A helical minibinder against a DUF4177 domain-containing protein

The target, from a DUF4177 domain-containing protein: MLTGLIRPVETRTITVEGDSLADVHAKLTAQVPAGWELTAAPVSMVKGSTLIKATGTMERRDGVREIEADTMGQVEALVPDGWRLLSVRAY

The starting binder, 82 residues long: SLELKKTKKDIKKVRKKLSKVEDKLDVLPIDFGMDLAKAVKGGGSRETKKKVKEFNKLYKKKKKLVAELKYLEAIEDILENQ

The site on the target comprised a helix bearing L21, V24, H25 and L28, a strand at L38 to A40, and a loop from A41 to T50 leading to I52. The binder had three helices, and its loop at positions 30 to 32 paired with the backbone of target A41 and V43. All structures and effects on binding described here came from computation, not experiment.

The first candidate carried E22N and L25G. Binder E22 had touched target K47 and hydrogen-bonded to the target's G48 backbone, while L25 lay against target M45. Predicted affinity was lower, and the starting design was kept. Neither new residue held a steady contact, probably because the shorter replacements could not reach the target loop.

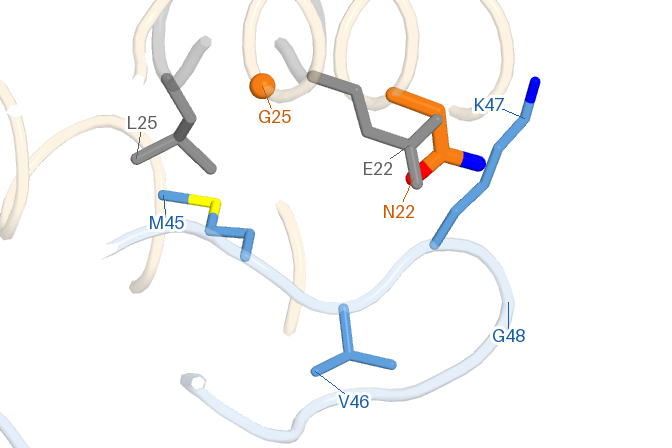
E22N and L25G beside target M45, K47 and G48, with old side chains gray, new ones orange and target residues blue. Each close-up shows one of several predicted models, with close polar atoms joined by dashes; some don't hold up in repeat predictions, and the text doesn't count them.

Next came D31E, F32R, F55M and Y59F. Binder D31 had touched target A41 and P42, and F32 sat between the target helix and target V43. F55 and Y59 both covered target M45 and I52. The modelled interaction got much weaker. No reliable pose emerged, although burying arginine among nonpolar side chains was one plausible cost.

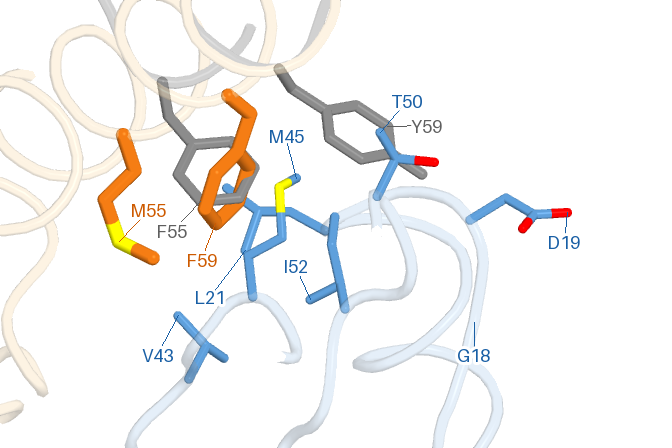
Y59F and F55M with target D19, L21, V43, M45, T50 and I52.

I30D and V66A replaced an isoleucine paired with target V43 and a valine resting on target T50. Predicted affinity was far lower than for the starting design. The binder shifted, D30 made no lasting contact, and A66 only grazed target T50. A carboxylate probably suited target V43 poorly, though the two replacements were not tested apart.

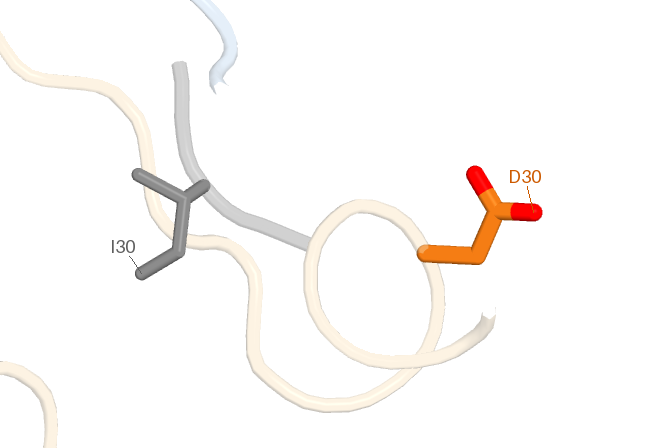
I30D, with the old binder laid onto the new pose.

F55Y, Y59F, K62R and K63R all fell in the binder's third helix. F55 had lain on a nonpolar patch around target V43, and K63 on target T50. Y59 had hydrogen-bonded to the target backbone at D19 and T50, and K62 at target V46 and S49. The result was a much weaker modelled interaction. The binder could not be placed with confidence, perhaps because a hydroxyl was added at a greasy contact and removed where it had partners.

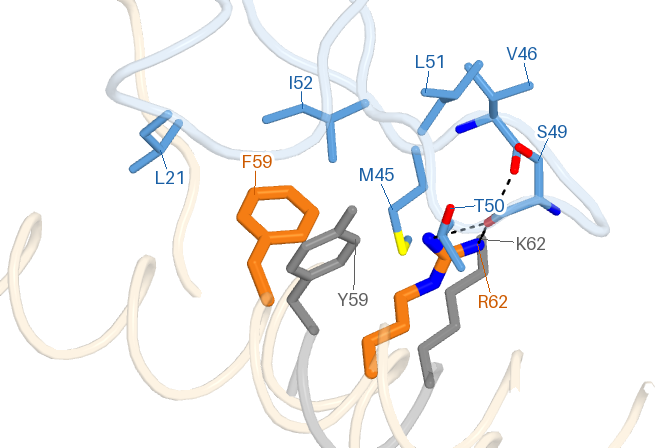
Y59F and K62R with target M45, V46, S49, T50 and I52.

Another candidate combined I30N, F32R, K41N and Y59L. Binder I30 and F32 had gripped target V43, K41 had touched target H25, and Y59 had bridged target D19 and T50. Predicted affinity fell sharply. In a shifted pose, N30, R32 and N41 lacked steady contacts, while L59 touched target M45 and I52 without hydrogen bonds. Making the binder loop polar probably helped dislodge it.

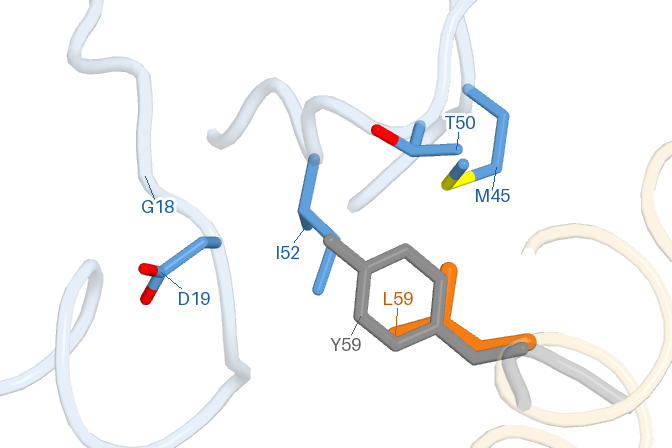
Y59L with target D19, M45, T50 and I52.

F32L, G33S, M34G and V40L were then made in the starting design. F32 had filled the pocket formed by target L21, V24, H25, L28 and V43, and V40 had touched target L21 and A22. Binder G33 and M34 had no steady partners. The modelled interaction got stronger, and this became the best design so far. L32 kept the pocket contacts, and L40 lay against target L21 and H25. S33 reached target L38, T39 and A40, hydrogen-bonding to the T39 backbone. Extending the interface along this strand may have helped, but no replacement was isolated.

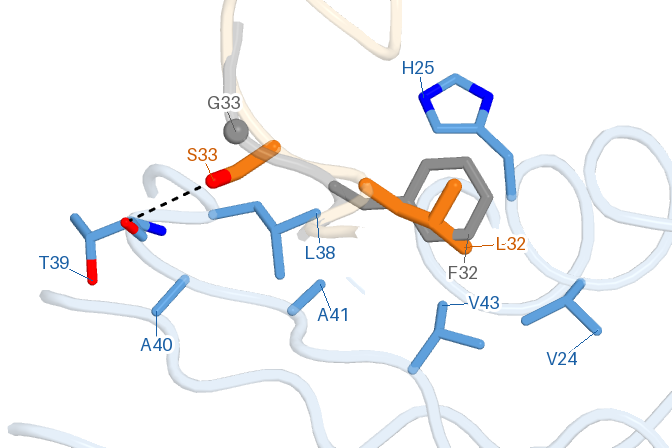
F32L and G33S with target V24, H25, L38, T39, A40 and V43.

On that new background came E22K, D31E, L32I and A37L. Binder E22 had met target K47, D31 target A40 to P42, L32 the pocket, and A37 target H25. Predicted affinity was much lower, and no dependable pose was found. Possible causes included repulsion between K22 and target K47, and a poor pocket fit for isoleucine, which branches close to the backbone.

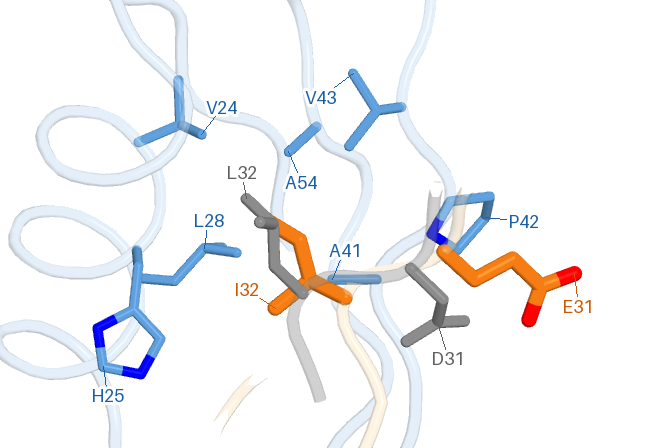
L32I and D31E with target V24, H25, L28, A41, P42 and V43.

E22A, I30V, L32K and F55Y altered a partner of target K47 and the hydrophobic residues gathered around target L21 and V43. The modelled interaction weakened greatly. The binder's position was left uncertain, but a charged lysine in the largely nonpolar pocket was a likely liability.

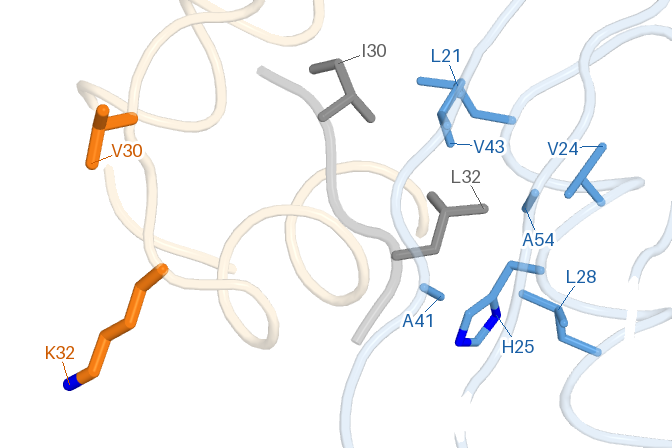
L32K and I30V laid onto the earlier design's pose, with target L21, V24, H25, L28 and V43.

K51E and K70R changed third-helix lysines that had no steady hold on the target. Predicted affinity was about the same, and neither was carried forward. E51 stayed out of the interface and R70 merely brushed target G48, consistent with both being peripheral.

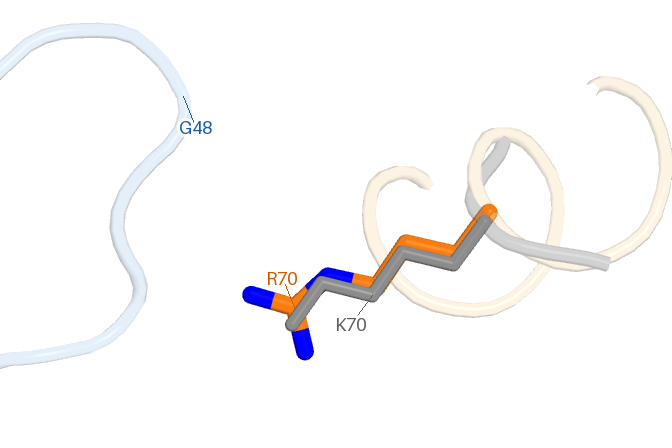
K70R beside target G48.

The following candidate introduced D31Y, L32W, S33Y and F55V. The old loop residues had run along target L38 to V43, with L32 in the pocket, while F55 covered the neighboring nonpolar patch. This gave a far weaker modelled interaction and no trustworthy pose. Consecutive aromatic residues may have been too bulky for a loop lying so close to the target backbone.

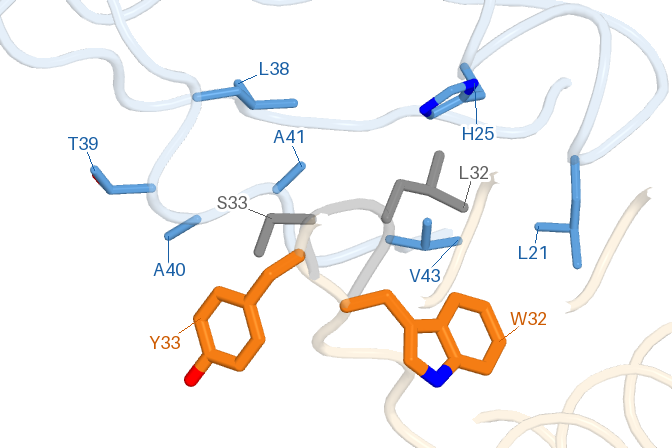
L32W and S33Y laid onto the earlier design's pose, with target H25, L38, T39, A40, A41 and V43.

I30F, D31I, L40Y and K62T were tried together. Binder I30 and L40 had both touched target L21. D31 had hydrogen-bonded to target A41, and K62 to target V46 and S49. Predicted affinity dropped steeply. Y40 gained hydrogen bonds to the backbone of target L21 and A22, but F30 lost the pairing with target V43, and I31 and T62 lost their predecessors' hydrogen bonds. These losses along the target loop probably outweighed the gain on its helix.

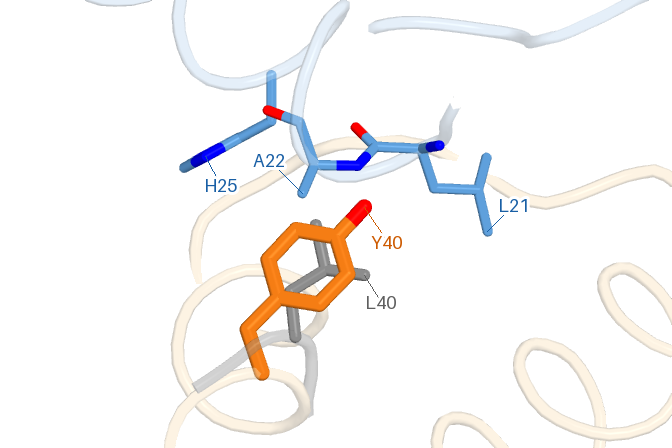
L40Y with target L21, A22 and H25.

L36H and R46P, in the binder's second and third helices, replaced residues without steady target contacts. Predicted affinity was higher, and both joined the best design so far. Neither new residue engaged the target steadily, so the contacts did not explain the improvement.

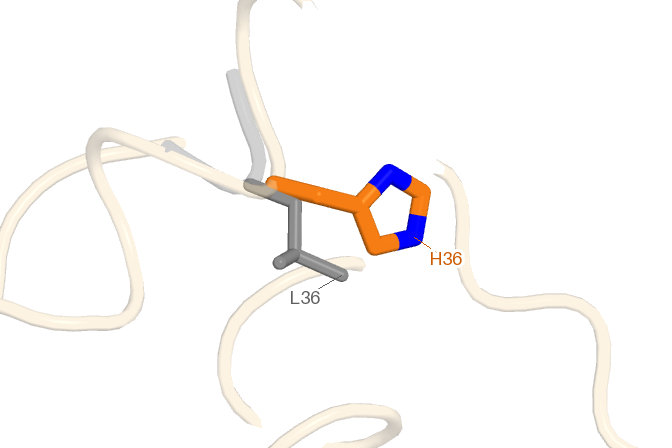
L36H, with no target residue close enough to be drawn.

L32G, F55I, Y59S and K62I followed. L32 had occupied the pocket, F55 had touched target L21, V43 and I52, and binder Y59 and K62 had hydrogen-bonded to the target backbone. Against the new best design, the modelled interaction was much weaker. No clear pose remained, presumably because glycine left the pocket empty while the other replacements stripped away third-helix contacts.

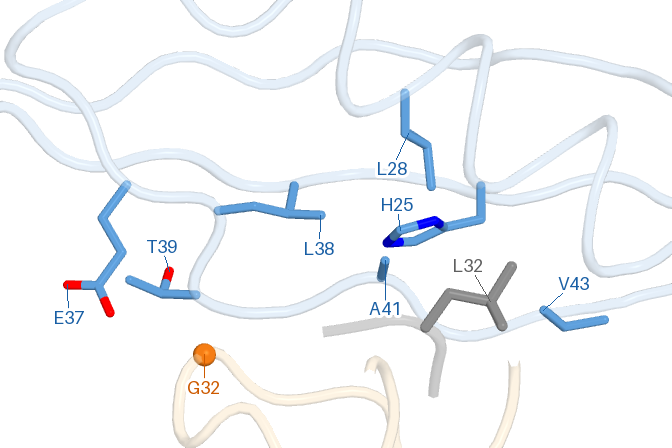
L32G laid onto the earlier design's pose, with target H25, L28, A41 and V43.

In the candidate with E22M, D26N, L32F and V66I, the old acidic residues had engaged target K47, D26 through a salt bridge. L32 had sat in the pocket and V66 on target T50. Predicted affinity was far lower. M22 lay on target M45, and target K47 lost its contacts with binder positions 22, 23 and 26. F32 filled the pocket and reached target A54, and I66 touched target S49 and T50. Releasing target K47 may have contributed, as may the return to a larger pocket residue.

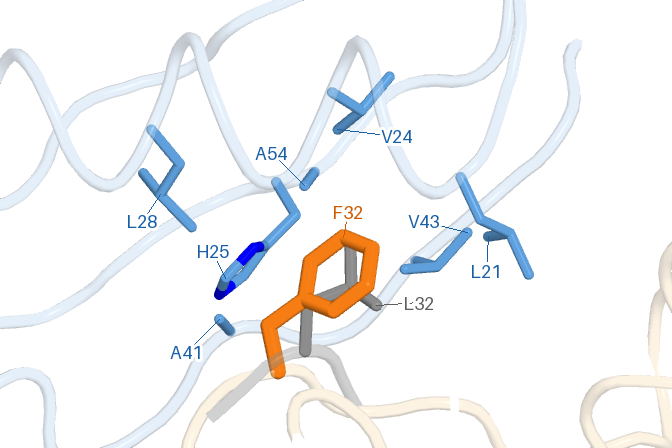
L32F with target L21, V24, H25, L28, V43 and A54.

D23Y, L25V, L40G and V52W came next. D23 had formed a salt bridge with target K47, and L40 had covered target L21 and H25. Binder L25 and V52 had only skimmed target M45 and L21, respectively. The modelled interaction got far weaker. V25 and W52 settled against those partners, but Y23 and G40 held nothing, binder D26 lost its salt bridge, and binder I30 and L32 left target L21. Disrupted packing around the target helix was a plausible cause.

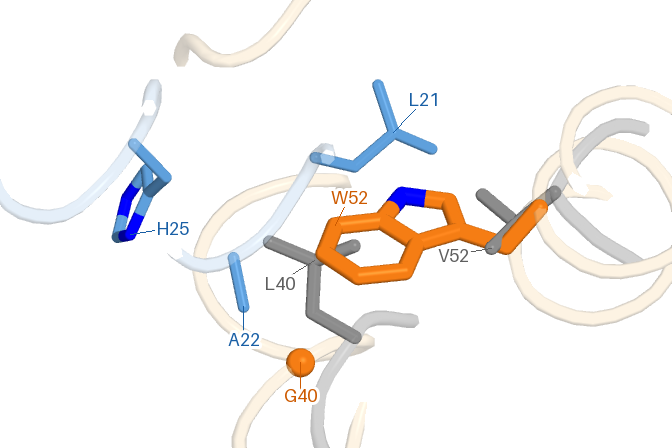
L40G and V52W with target L21, A22 and H25.

E22Y, D23N, S33I and F55L replaced acidic partners of target K47, the serine bonded to target T39, and the phenylalanine on target L21, V43 and I52. Predicted affinity was essentially unchanged, and the candidate was not adopted. Y22 kept the contacts with target K47 and G48, I33 followed the strand without a hydrogen bond, and L55 touched only target L21. The salt bridges to target K47 vanished, while binder K63 gained one with target D19. The lost interactions therefore seemed either dispensable or offset by new ones.

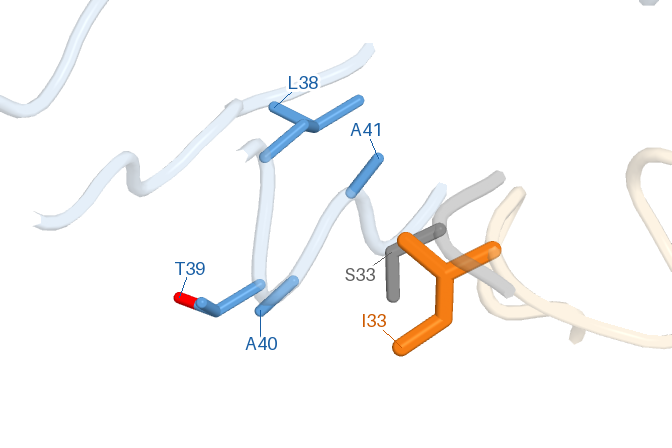
S33I with target L38, T39, A40 and A41.

The best design overall carried F32L, G33S, M34G, L36H, V40L and R46P, with a confidently modelled interface and higher predicted affinity than the start.

Its sequence: SLELKKTKKDIKKVRKKLSKVEDKLDVLPIDLSGDHAKALKGGGSPETKKKVKEFNKLYKKKKKLVAELKYLEAIEDILENQ

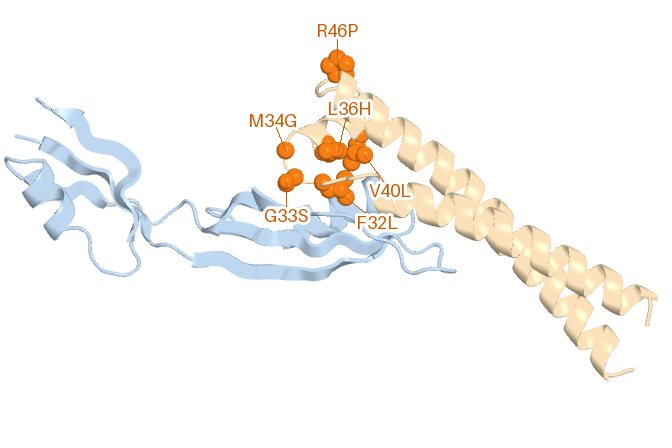
The final complex, with the target pale blue, the binder pale orange and side chains that differ from the start as orange spheres.

The predictions favored a binder loop paired with the backbone of target A41 and V43, with isoleucine at 30, aspartate at 31 and a moderately sized hydrophobic residue at 32, leucine in the best design. Serine or isoleucine at 33 reached the target strand, and leucine at 40 covered the target helix. In the binder's third helix, they favored a nonpolar residue at 55, either phenylalanine or leucine, with Y59 and K62 donating hydrogen bonds to the target backbone. At binder position 22, a side chain that reached target K47 and G48 appeared more useful than negative charge itself.

Because replacements came in groups, these preferences remained inferences. The predictions disfavored candidates with polar residues at binder position 30, with charge, glycine, isoleucine or tryptophan at 32, with glycine at 40, or without Y59 or K62.